Designing a minibinder against a general stress protein

The target is a general stress protein with an FMN-binding split barrel domain, possibly shown here as that domain alone: MTDHNHQFWSRLDDINSGMLGVTQDSRLVPMSHYTDRKVGVLWFITAKDTDLARSVASGPQDAMHVVSDGGQGLYARIHGTLSLSDNRAKLDELWNAVASSWFEDGKQDPDVQLLRLDLTEAEVWATGGSMAFLYQIAKSKITGDKPDMGDHYSLTF

The starting design is a minibinder of 63 residues: QSRLSSALRRRFRRQFRRAQRRFLRKLRRINNSGGSAAERRRRRKKLFKAFGKIRVFFFQLLN

Computed backbone of the complex, before any changes:
């Protein structure tokens, strides 16, 4: 049996970015997500005084993160509650894991802002990745059966 | 998203240029390394993936 929760988190972790925004605002912006399955959140790093950071400055807001990645075989609308986070240790952890090897001394910029998306639900289309797709096409040619083209499901968190 | 101050945008632009130079240096090291072509391709893929989050961070802040 396919563990949809595991499939979702595993493939999402391999996807670099998506489009994020609060649901009251029709605008979505490109944002790289950082998965934290144990807590059930996505983290994002942006700057203070951006439109997105301002939209949650006075409290949490309903938000959506959209990913569309044919290579990983995952397309999802991910809903949750977006808020500012002042968790300095988490910001240092994420920034150092990604940014420090690219910057001279690994210093964290004081104007960087951590955002937290507490997931509530997701609508997911999961296809086979590129290798699974090729396998299914080859198998279908040999057996005559229709290829297994993937799943569509909802998750709650 | 152009609501960042001019000073902050200039600082992030400098940081991105530094990150870009480091990316190019790491890429040159891979291209000049020993091992198989397959090994070099795998290392390049990892490098581009790792730098991808940096590019998105700066792109959304500077554009």
């Amino acid at each position: 049996m396919t563990d949809h929760n595991h499939q979702f988190w595993s493939r999402l972790d391999d996807i670099n970015s998506g489009m994020l925004g609060v649901t009251q605002d029709s605008r979505l912006v490109p944002m790289s997500h950082y998965t934290d399955r144990k807590v059930g959140v996505l983290w994002f790093i942006t700057a203070k005084d951006t439109d997105l950071a301002r939209s949650v400055a006075s409290g949490p807001q309903d938000a959506m993160h959209v990913v569309s990645d044919g290579g990983q075989g995952l397309y999802a609308r991910i809903h949750g509650t977006l808020s500012l986070s002042d968790n300095r240790a988490k910001l240092d952890e994420l920034w150092n894991a990604v940014a420090s090897s690219w910057f001279e001394d690994g210093k964290q910029d004081p104007d960087v802002q951590l955002l937290r998306l507490d997931l509530t639900e997701a609508e997911v289309w999961a296809t086979g990745g590129s290798m699974a797709f090729l396998y299914q096409i080859a198998k279908s040619k040999i057996t005559g059966d229709k290829p297994d083209m993937g799943d569509h499901y909802s998750l709650t968190f | 998203q152009s609501r960042l101050s001019s000073a902050l945008r200039r600082r992030f632009r400098r940081q991105f240029r530094r990150a870009q130079r480091r990316f190019l240096r790491k890429l040159r090291r891979i291209n000049n390394s020993g091992g198989s072509a397959a090994e070099r391709r795998r290392r390049r893929k990892k490098l581009f993936k790792a730098f991808g989050k940096i590019r998105v961070f700066f792109f959304q802040l500077l554009n």

The binder meets the target with two helices. The first runs past target W102 and F103 toward the acidic D109 and D111. The second also touches W102 and F103, and lies across the target strands bearing P30 to S32 and I45 to A47. All structures and binding changes here are computed, with nothing measured in the lab. Mutations are always in the binder, and each mutant is compared with the parent sequence, the best design up to that point.

1. Problem: R18Q and L24R change two first-helix residues, neither in steady contact with the target. Is predicted binding preserved, improved, or reduced? Solution: Improved. Q18 brushes target W102 and F103, while R24 makes no lasting contact. Such light contacts explain little, and this mutant cannot divide the credit. Both mutations enter the parent sequence.

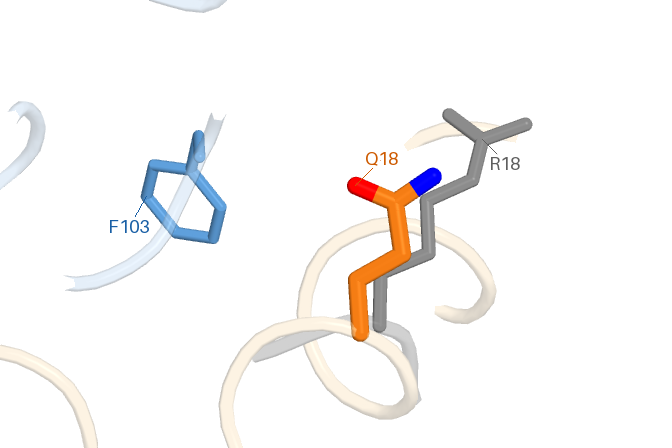
R18Q beside target F103, with the old side chain gray, the new one orange and the target's residues blue. Only one of the repeated predictions is pictured each time, with dashes for its possible hydrogen bonds; the discussion ignores those that don't recur across predictions.

2. Problem: R3K changes a loop arginine that forms a salt bridge with target D51 and rests against the like-charged target R54. I54V shortens a second-helix residue touching target V98 and W102. If we drop this mutant, do we miss a better predicted binder? Solution: No, it does about the same, and the parent stays. K3 keeps the bridge, still near target R54, and V54 keeps W102 but loses V98. These conservative swaps probably retain enough of the original chemistry.

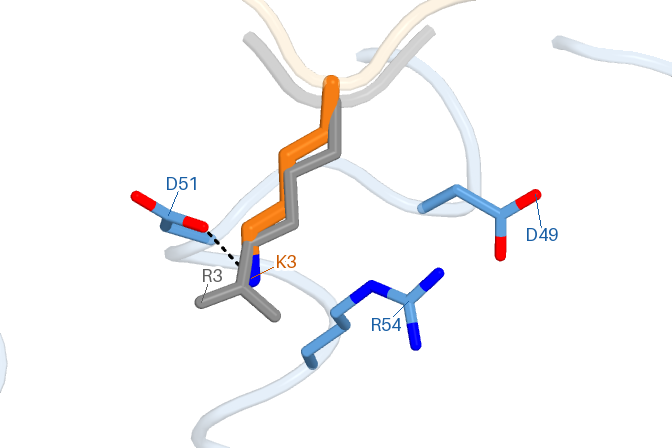
R3K with target D49, D51 and R54.

3. Problem: F51L replaces a second-helix ring that leans on target W102. In predicted binding, is this an improvement or a regression? Solution: Neither; it is on par and is not kept. L51 has no steady target contact. Binder K26 and L47 also leave W102, and binder K49 loses its salt bridge to target D14. These contacts appear dispensable, perhaps because other binder residues still cover the tryptophan.

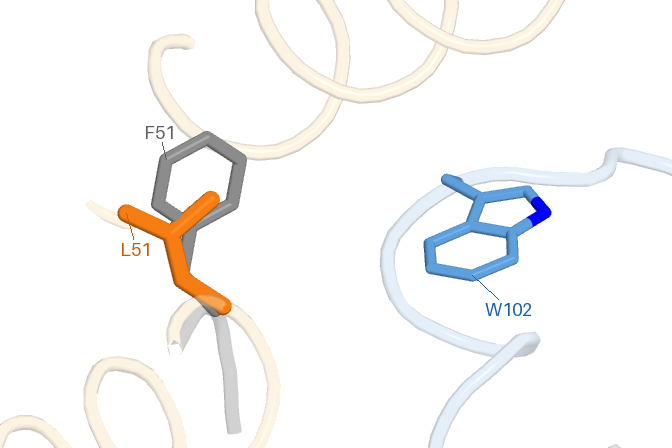
F51L with target W102.

4. Problem: R3Q removes the charge from the loop residue that pairs with target D51 and adjoins target R54. Does modelled binding hold, rise, or fall? Solution: It holds, and the parent is unchanged. Q3 only grazes target D49, while binder Q18 gains contact with target E104 and binder R22 hydrogen-bonds to the target S101 backbone. Losing an attraction and a repulsion together may cost little overall.

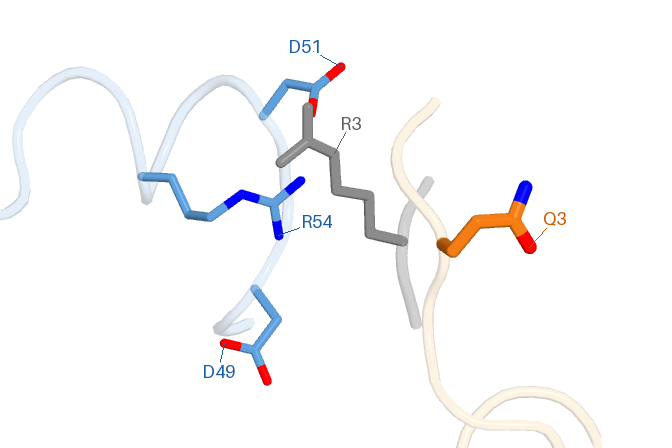
R3Q with target D49, D51 and R54.

5. Problem: R11Y and R22L replace two first-helix arginines. R11 forms salt bridges with target D109 and D111; R22 lies against target W102 and bridges to target E104. Would discarding this mutant cost us a better predicted binder? Solution: No, expected binding declines sharply, so it goes. Y11 has no stable contact, and L22 keeps only W102. Neutral side chains cannot replace the charge pairing with this acidic stretch, which is the likely cause, although we cannot say which mutation costs more.

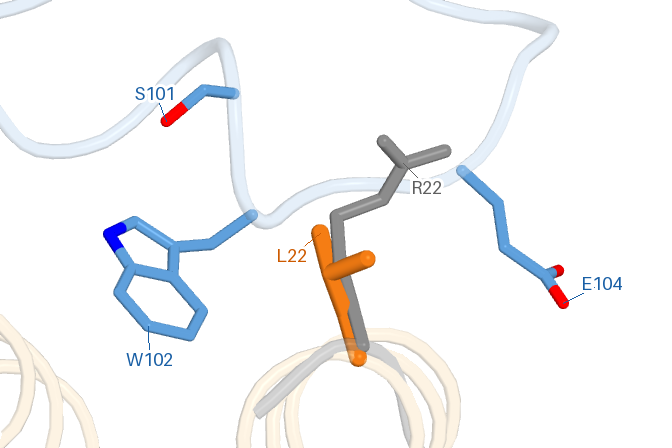
R22L with target S101, W102 and E104.

6. Problem: G52R adds a long side chain to a second-helix glycine whose backbone hydrogen-bonds to target N16. Is that a predicted advance or a setback? Solution: Neither, so the glycine stays. R52 hardly reaches N16, binder K49 loses its hydrogen bond to the target D13 backbone, and binder V56 leaves target S32. There seems to be room for arginine, but no useful partner.

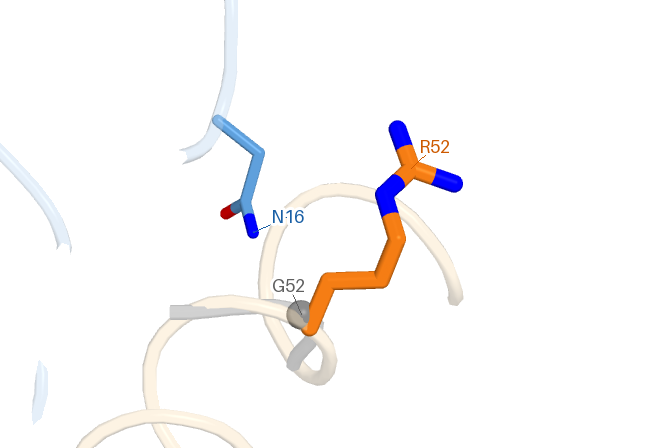
G52R with target N16.

7. Problem: F23Q changes a first-helix ring resting on target W102. F57W enlarges a second-helix ring seated among target I45, T46, W95 and V112. Is computed binding preserved, improved, or reduced? Solution: Reduced, and the parent stands. Q23 still touches W102, while W57 keeps its neighbors and adds a hydrogen bond to the I45 backbone. The contacts do not explain the decline. Glutamine may cover a tryptophan less well than phenylalanine does, or the larger ring at 57 may crowd its pocket.

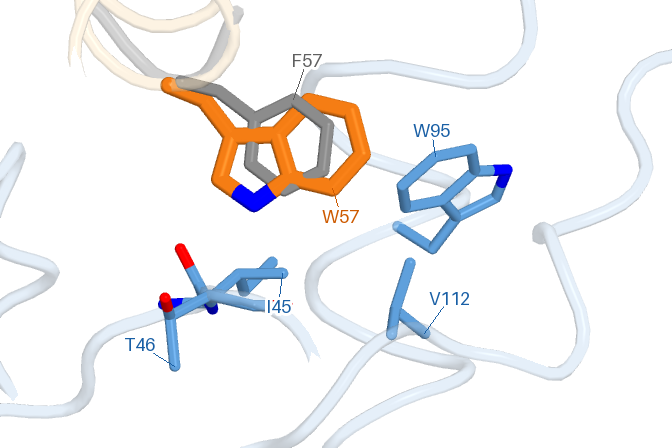
F57W with target I45, T46, W95 and V112.

8. Problem: K26Q alters a first-helix lysine lying on target W102. V56S alters a second-helix valine nestled against target S17, P30, M31 and S32. Suppose we pass over this mutant: is a better predicted binder lost? Solution: No, modelled binding weakens, and we leave it behind. Q26 loses the target, S56 has only a hydrogen bond to S32, and binder K53 no longer rests on S32. Serine may be too small to fill the valine's place, but either mutation could be responsible.

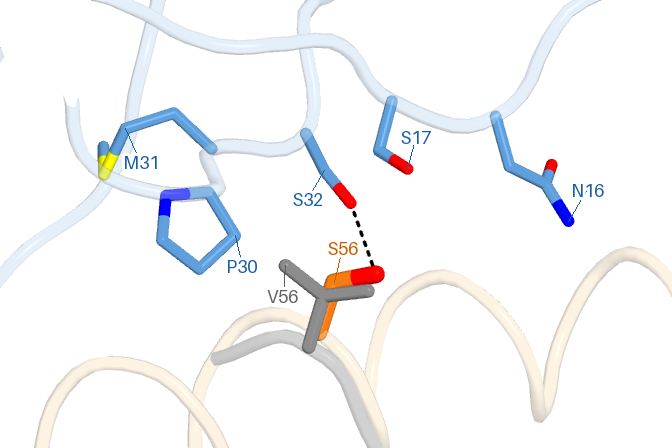
V56S with target N16, S17, P30, M31 and S32.

9. Problem: F51M puts a flexible, nonpolar chain in place of the ring touching target W102. Does predicted binding move forward or back from the parent sequence? Solution: Neither, and the mutation is not adopted. M51 keeps the W102 contact. Binder K26 trades W102 for a hydrogen bond to target S101, and binder R22 bonds to the backbone of target S101 and F103. Together with F51L, this suggests position 51 needs no aromatic ring.

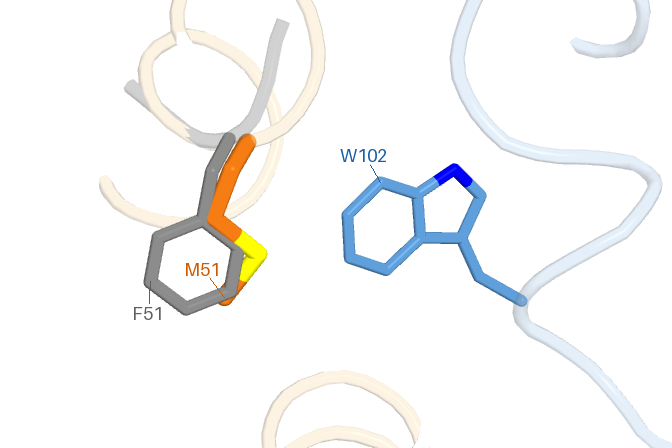
F51M with target W102.

10. Problem: V56L lengthens the side chain that meets target S17, P30, M31 and S32. Is expected binding maintained, strengthened, or weakened? Solution: Maintained, so the parent continues. L56 touches only P30 and M31. Binder F59 loses P30 and binder Q60 loses M31, while binder K53 gains target N16 and binder I54 gains target F103. The extra bulk seems to redistribute the packing without a net benefit.

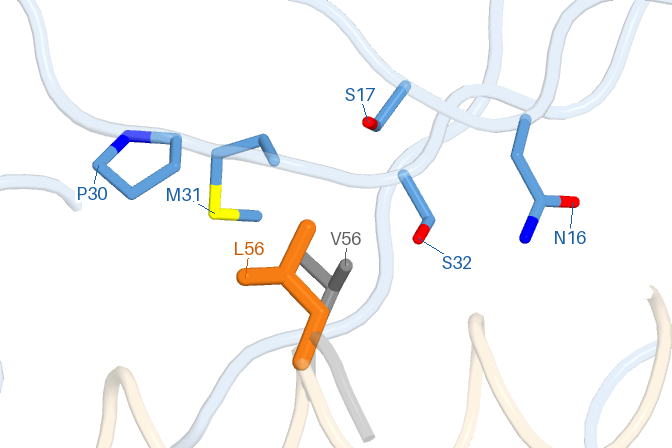
V56L with target N16, S17, P30, M31 and S32.

11. Problem: V56T swaps a methyl for a hydroxyl on that same valine, beside target S17 and P30 to S32. Would dropping it mean missing a better predicted binder? Solution: Yes, it is computed to bind better, and T56 joins the parent sequence. T56 rests on P30 and M31 with no new hydrogen bond, so contacts alone do not account for the gain. Threonine may suit this partly polar surface by adding polarity while keeping the compact branched shape that serine and leucine lack.

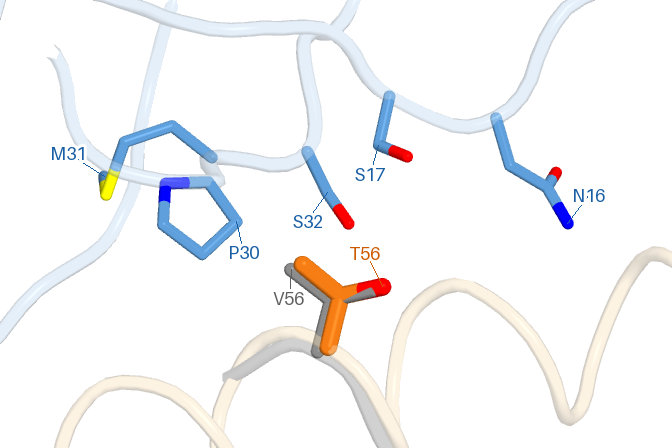
V56T with target N16, S17, P30, M31 and S32.

12. Problem: L8R changes a first-helix leucine touching target D111. K49G removes a second-helix side chain that contacts and forms a salt bridge with target D14, at a position whose backbone bonds to target N16. Is the result a predicted improvement or a regression? Solution: A regression, and neither mutation is kept. R8 gains a salt bridge to D111 and a hydrogen bond to the target K48 backbone. However, G49 only skims N16, and binder R22 loses its bridge to target E104. Glycine may loosen the helix as well as forfeiting D14, but the two mutations' effects cannot be separated.

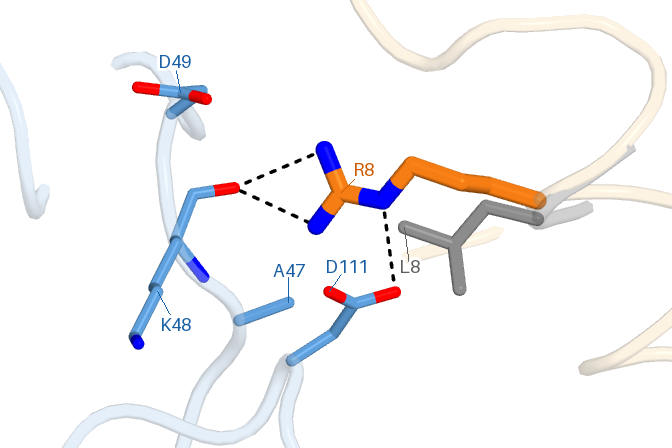
L8R with target A47, K48, D49 and D111.

13. Problem: Near the end of the second helix, F59I replaces a ring on target P30, and Q60H replaces a glutamine spanning target V29, P30 and M31. Is modelled binding preserved, improved, or reduced? Solution: Reduced, so the parent remains. I59 scarcely meets P30, while H60 contacts M31 and target T46, hydrogen-bonding to the latter. Farther away, binder A19 loses its backbone hydrogen bond with target W102. Poorer coverage of V29 and P30 is a plausible cause, with neither mutation singled out.

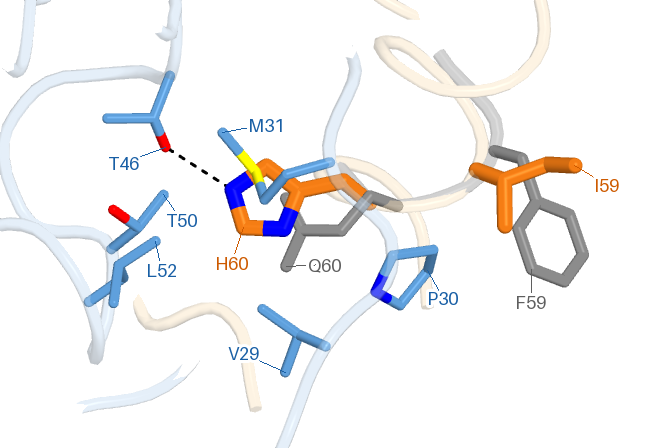
Q60H and F59I with target V29, P30, M31, T46, T50 and L52.

14. Problem: I54V, now on its own, trims the isoleucine that touches target V98 and W102. If we set it aside, do we give up stronger predicted binding? Solution: No, it performs about the same, and isoleucine stays. V54 again retains W102 and loses V98, suggesting that the reach to V98 contributes little.

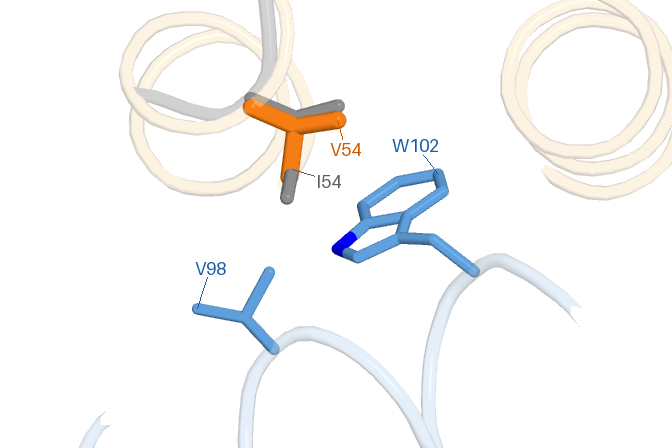
I54V with target V98 and W102.

15. Problem: L4F enlarges a loop residue that lightly brushes target A47, K48 and T50. Is that a step up or down in computed binding? Solution: A step down, and it is discarded. F4 settles against target D49 and T50, but binder A19 loses its backbone bond with target W102 and binder Q60 leaves target P30. The ring may be a poor match for this polar loop and may shift the binder, outweighing new hydrogen bonds from binder R22 and Q60.

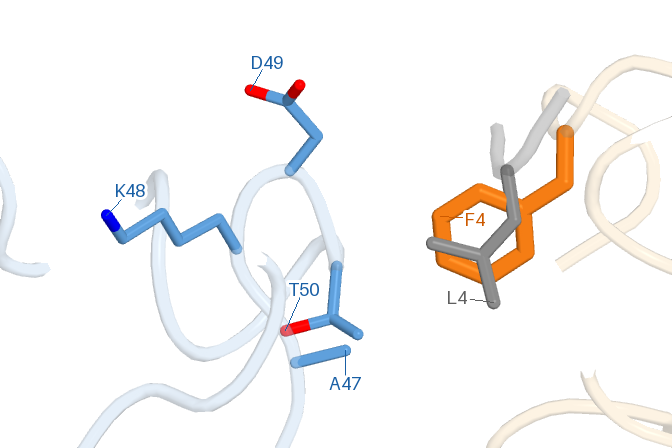
L4F with target A47, K48, D49 and T50.

16. Problem: Q15L replaces a first-helix glutamine that touches target F103 and D105 and hydrogen-bonds to D105. Does predicted binding stay level, rise, or fall? Solution: It falls, and glutamine stays. L15 keeps only F103. Binder R11 loses its bridge to target D111, binder Q18 leaves F103, and the A19 backbone bond to target W102 disappears, though binder R21 gains a bridge to target E104. Leucine cannot hydrogen-bond through its side chain, which probably matters along this acidic loop.

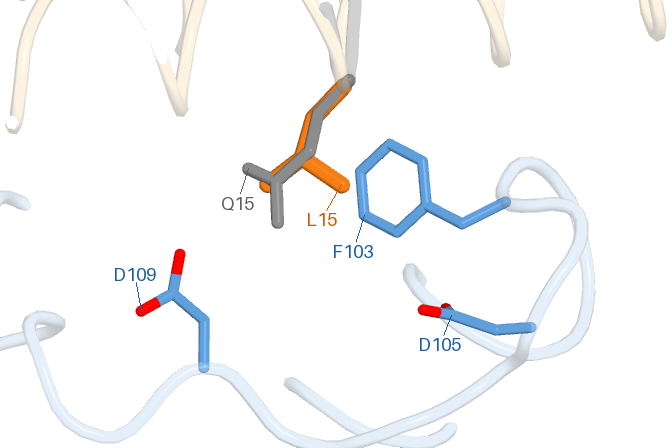
Q15L with target F103, D105 and D109.

17. Problem: Q18R restores the starting arginine where glutamine now lies against target F103 and bonds to the target E104 backbone. Would leaving it out cost us a better predicted binder? Solution: No, expected binding declines, and Q18 remains. R18 makes only glancing contact with E104, and the bond between binder A19 and target W102 is lost. The shorter, neutral amide apparently fits better, even beside an acidic residue. This supports a role for R18Q in the first mutant's gain, while L24R remains untested alone.

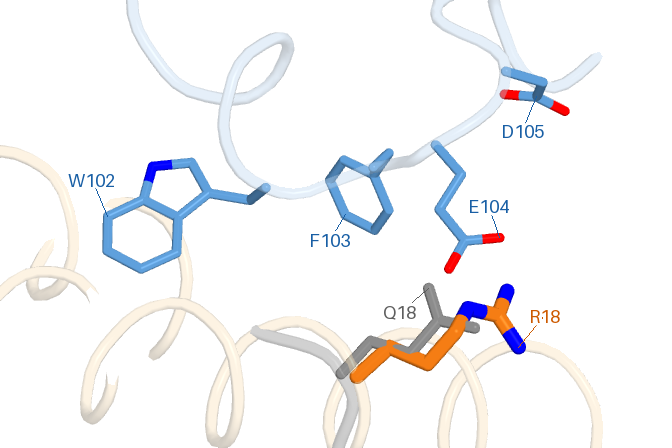
Q18R with target W102, F103, E104 and D105.

18. Problem: I54L moves the branch point of the side chain touching target V98 and W102. Is this a modelled improvement or a regression? Solution: Neither, and the parent is retained. L54 keeps both neighbors and adds target F103. Since valine, isoleucine and leucine perform alike, this position seems to accept a range of aliphatic shapes.

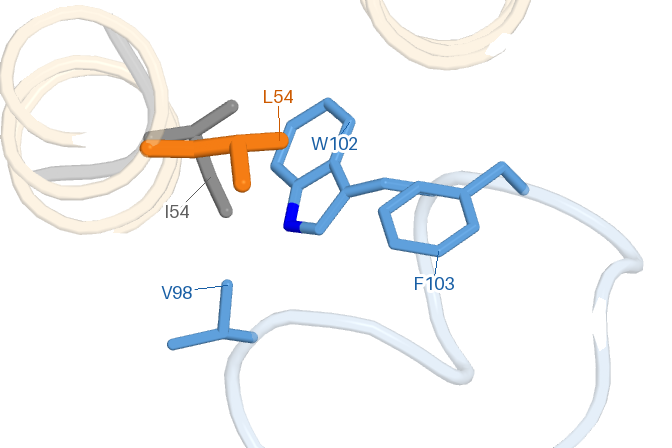
I54L with target V98, W102 and F103.

19. Problem: Q20R adds a positive charge at a first-helix position with no steady target contact. Is predicted binding preserved, improved, or reduced? Solution: Improved, and R20 is carried forward. It too stays clear of the target. Binder Q15 gains hydrogen bonds to the backbone of target E104 and D105, and binder T56 gains target S32, while binder R22 loses its bridge to E104. The effect is presumably indirect, perhaps through helix stability or long-range attraction to the acidic site.

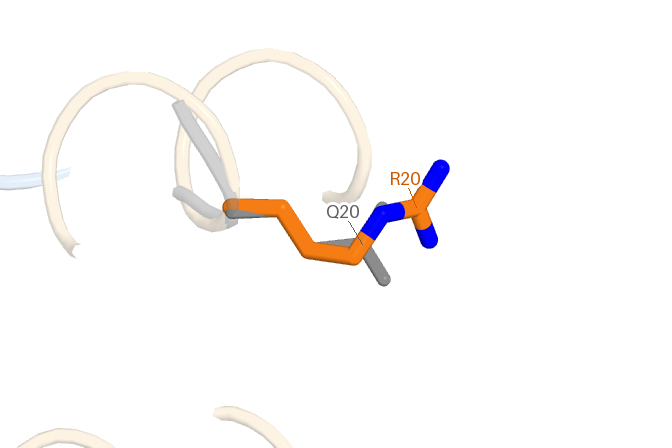
Q20R, with no target residue near enough to be drawn.

The best design overall carries R18Q, Q20R, L24R and V56T. It is predicted to bind far better than the start, with a confidently modelled interface: QSRLSSALRRRFRRQFRQARRRFRRKLRRINNSGGSAAERRRRRKKLFKAFGKIRTFFFQLLN

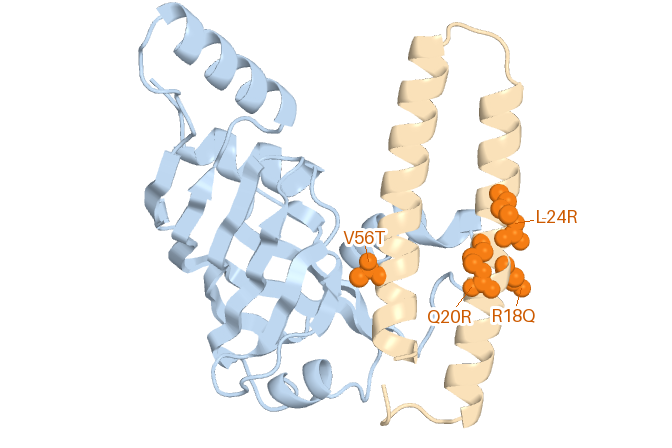
The whole final complex, with the target pale blue, the binder pale orange and the side chains that differ from the start as orange spheres.

What does this target want from a binder? The predictions favor a largely nonpolar cover for target W102 and F103, supplied here by binder A19, F23, F51, I54 and F58 and the long chains of R22 and K26. Positions 51 and 54 tolerate other nonpolar residues. Along the target loop from F103 to D105, they favor glutamines at binder positions 15 and 18, whose amides can hydrogen-bond to it. They also favor keeping arginine at 11, facing target D109 and D111, and at 22, although these were changed only together.

On the target's strands, the models prefer a compact, branched threonine at binder position 56. Binder F57 against target I45 and W95, F59 and Q60 around target P30, and K49 by target D14 also look worth keeping, on the weaker evidence of paired mutations. Away from the interface, arginine at 20 is favored. The changes to avoid, by these predictions, are removing both arginines at 11 and 22, and placing phenylalanine at 4, leucine at 15 or arginine at 18.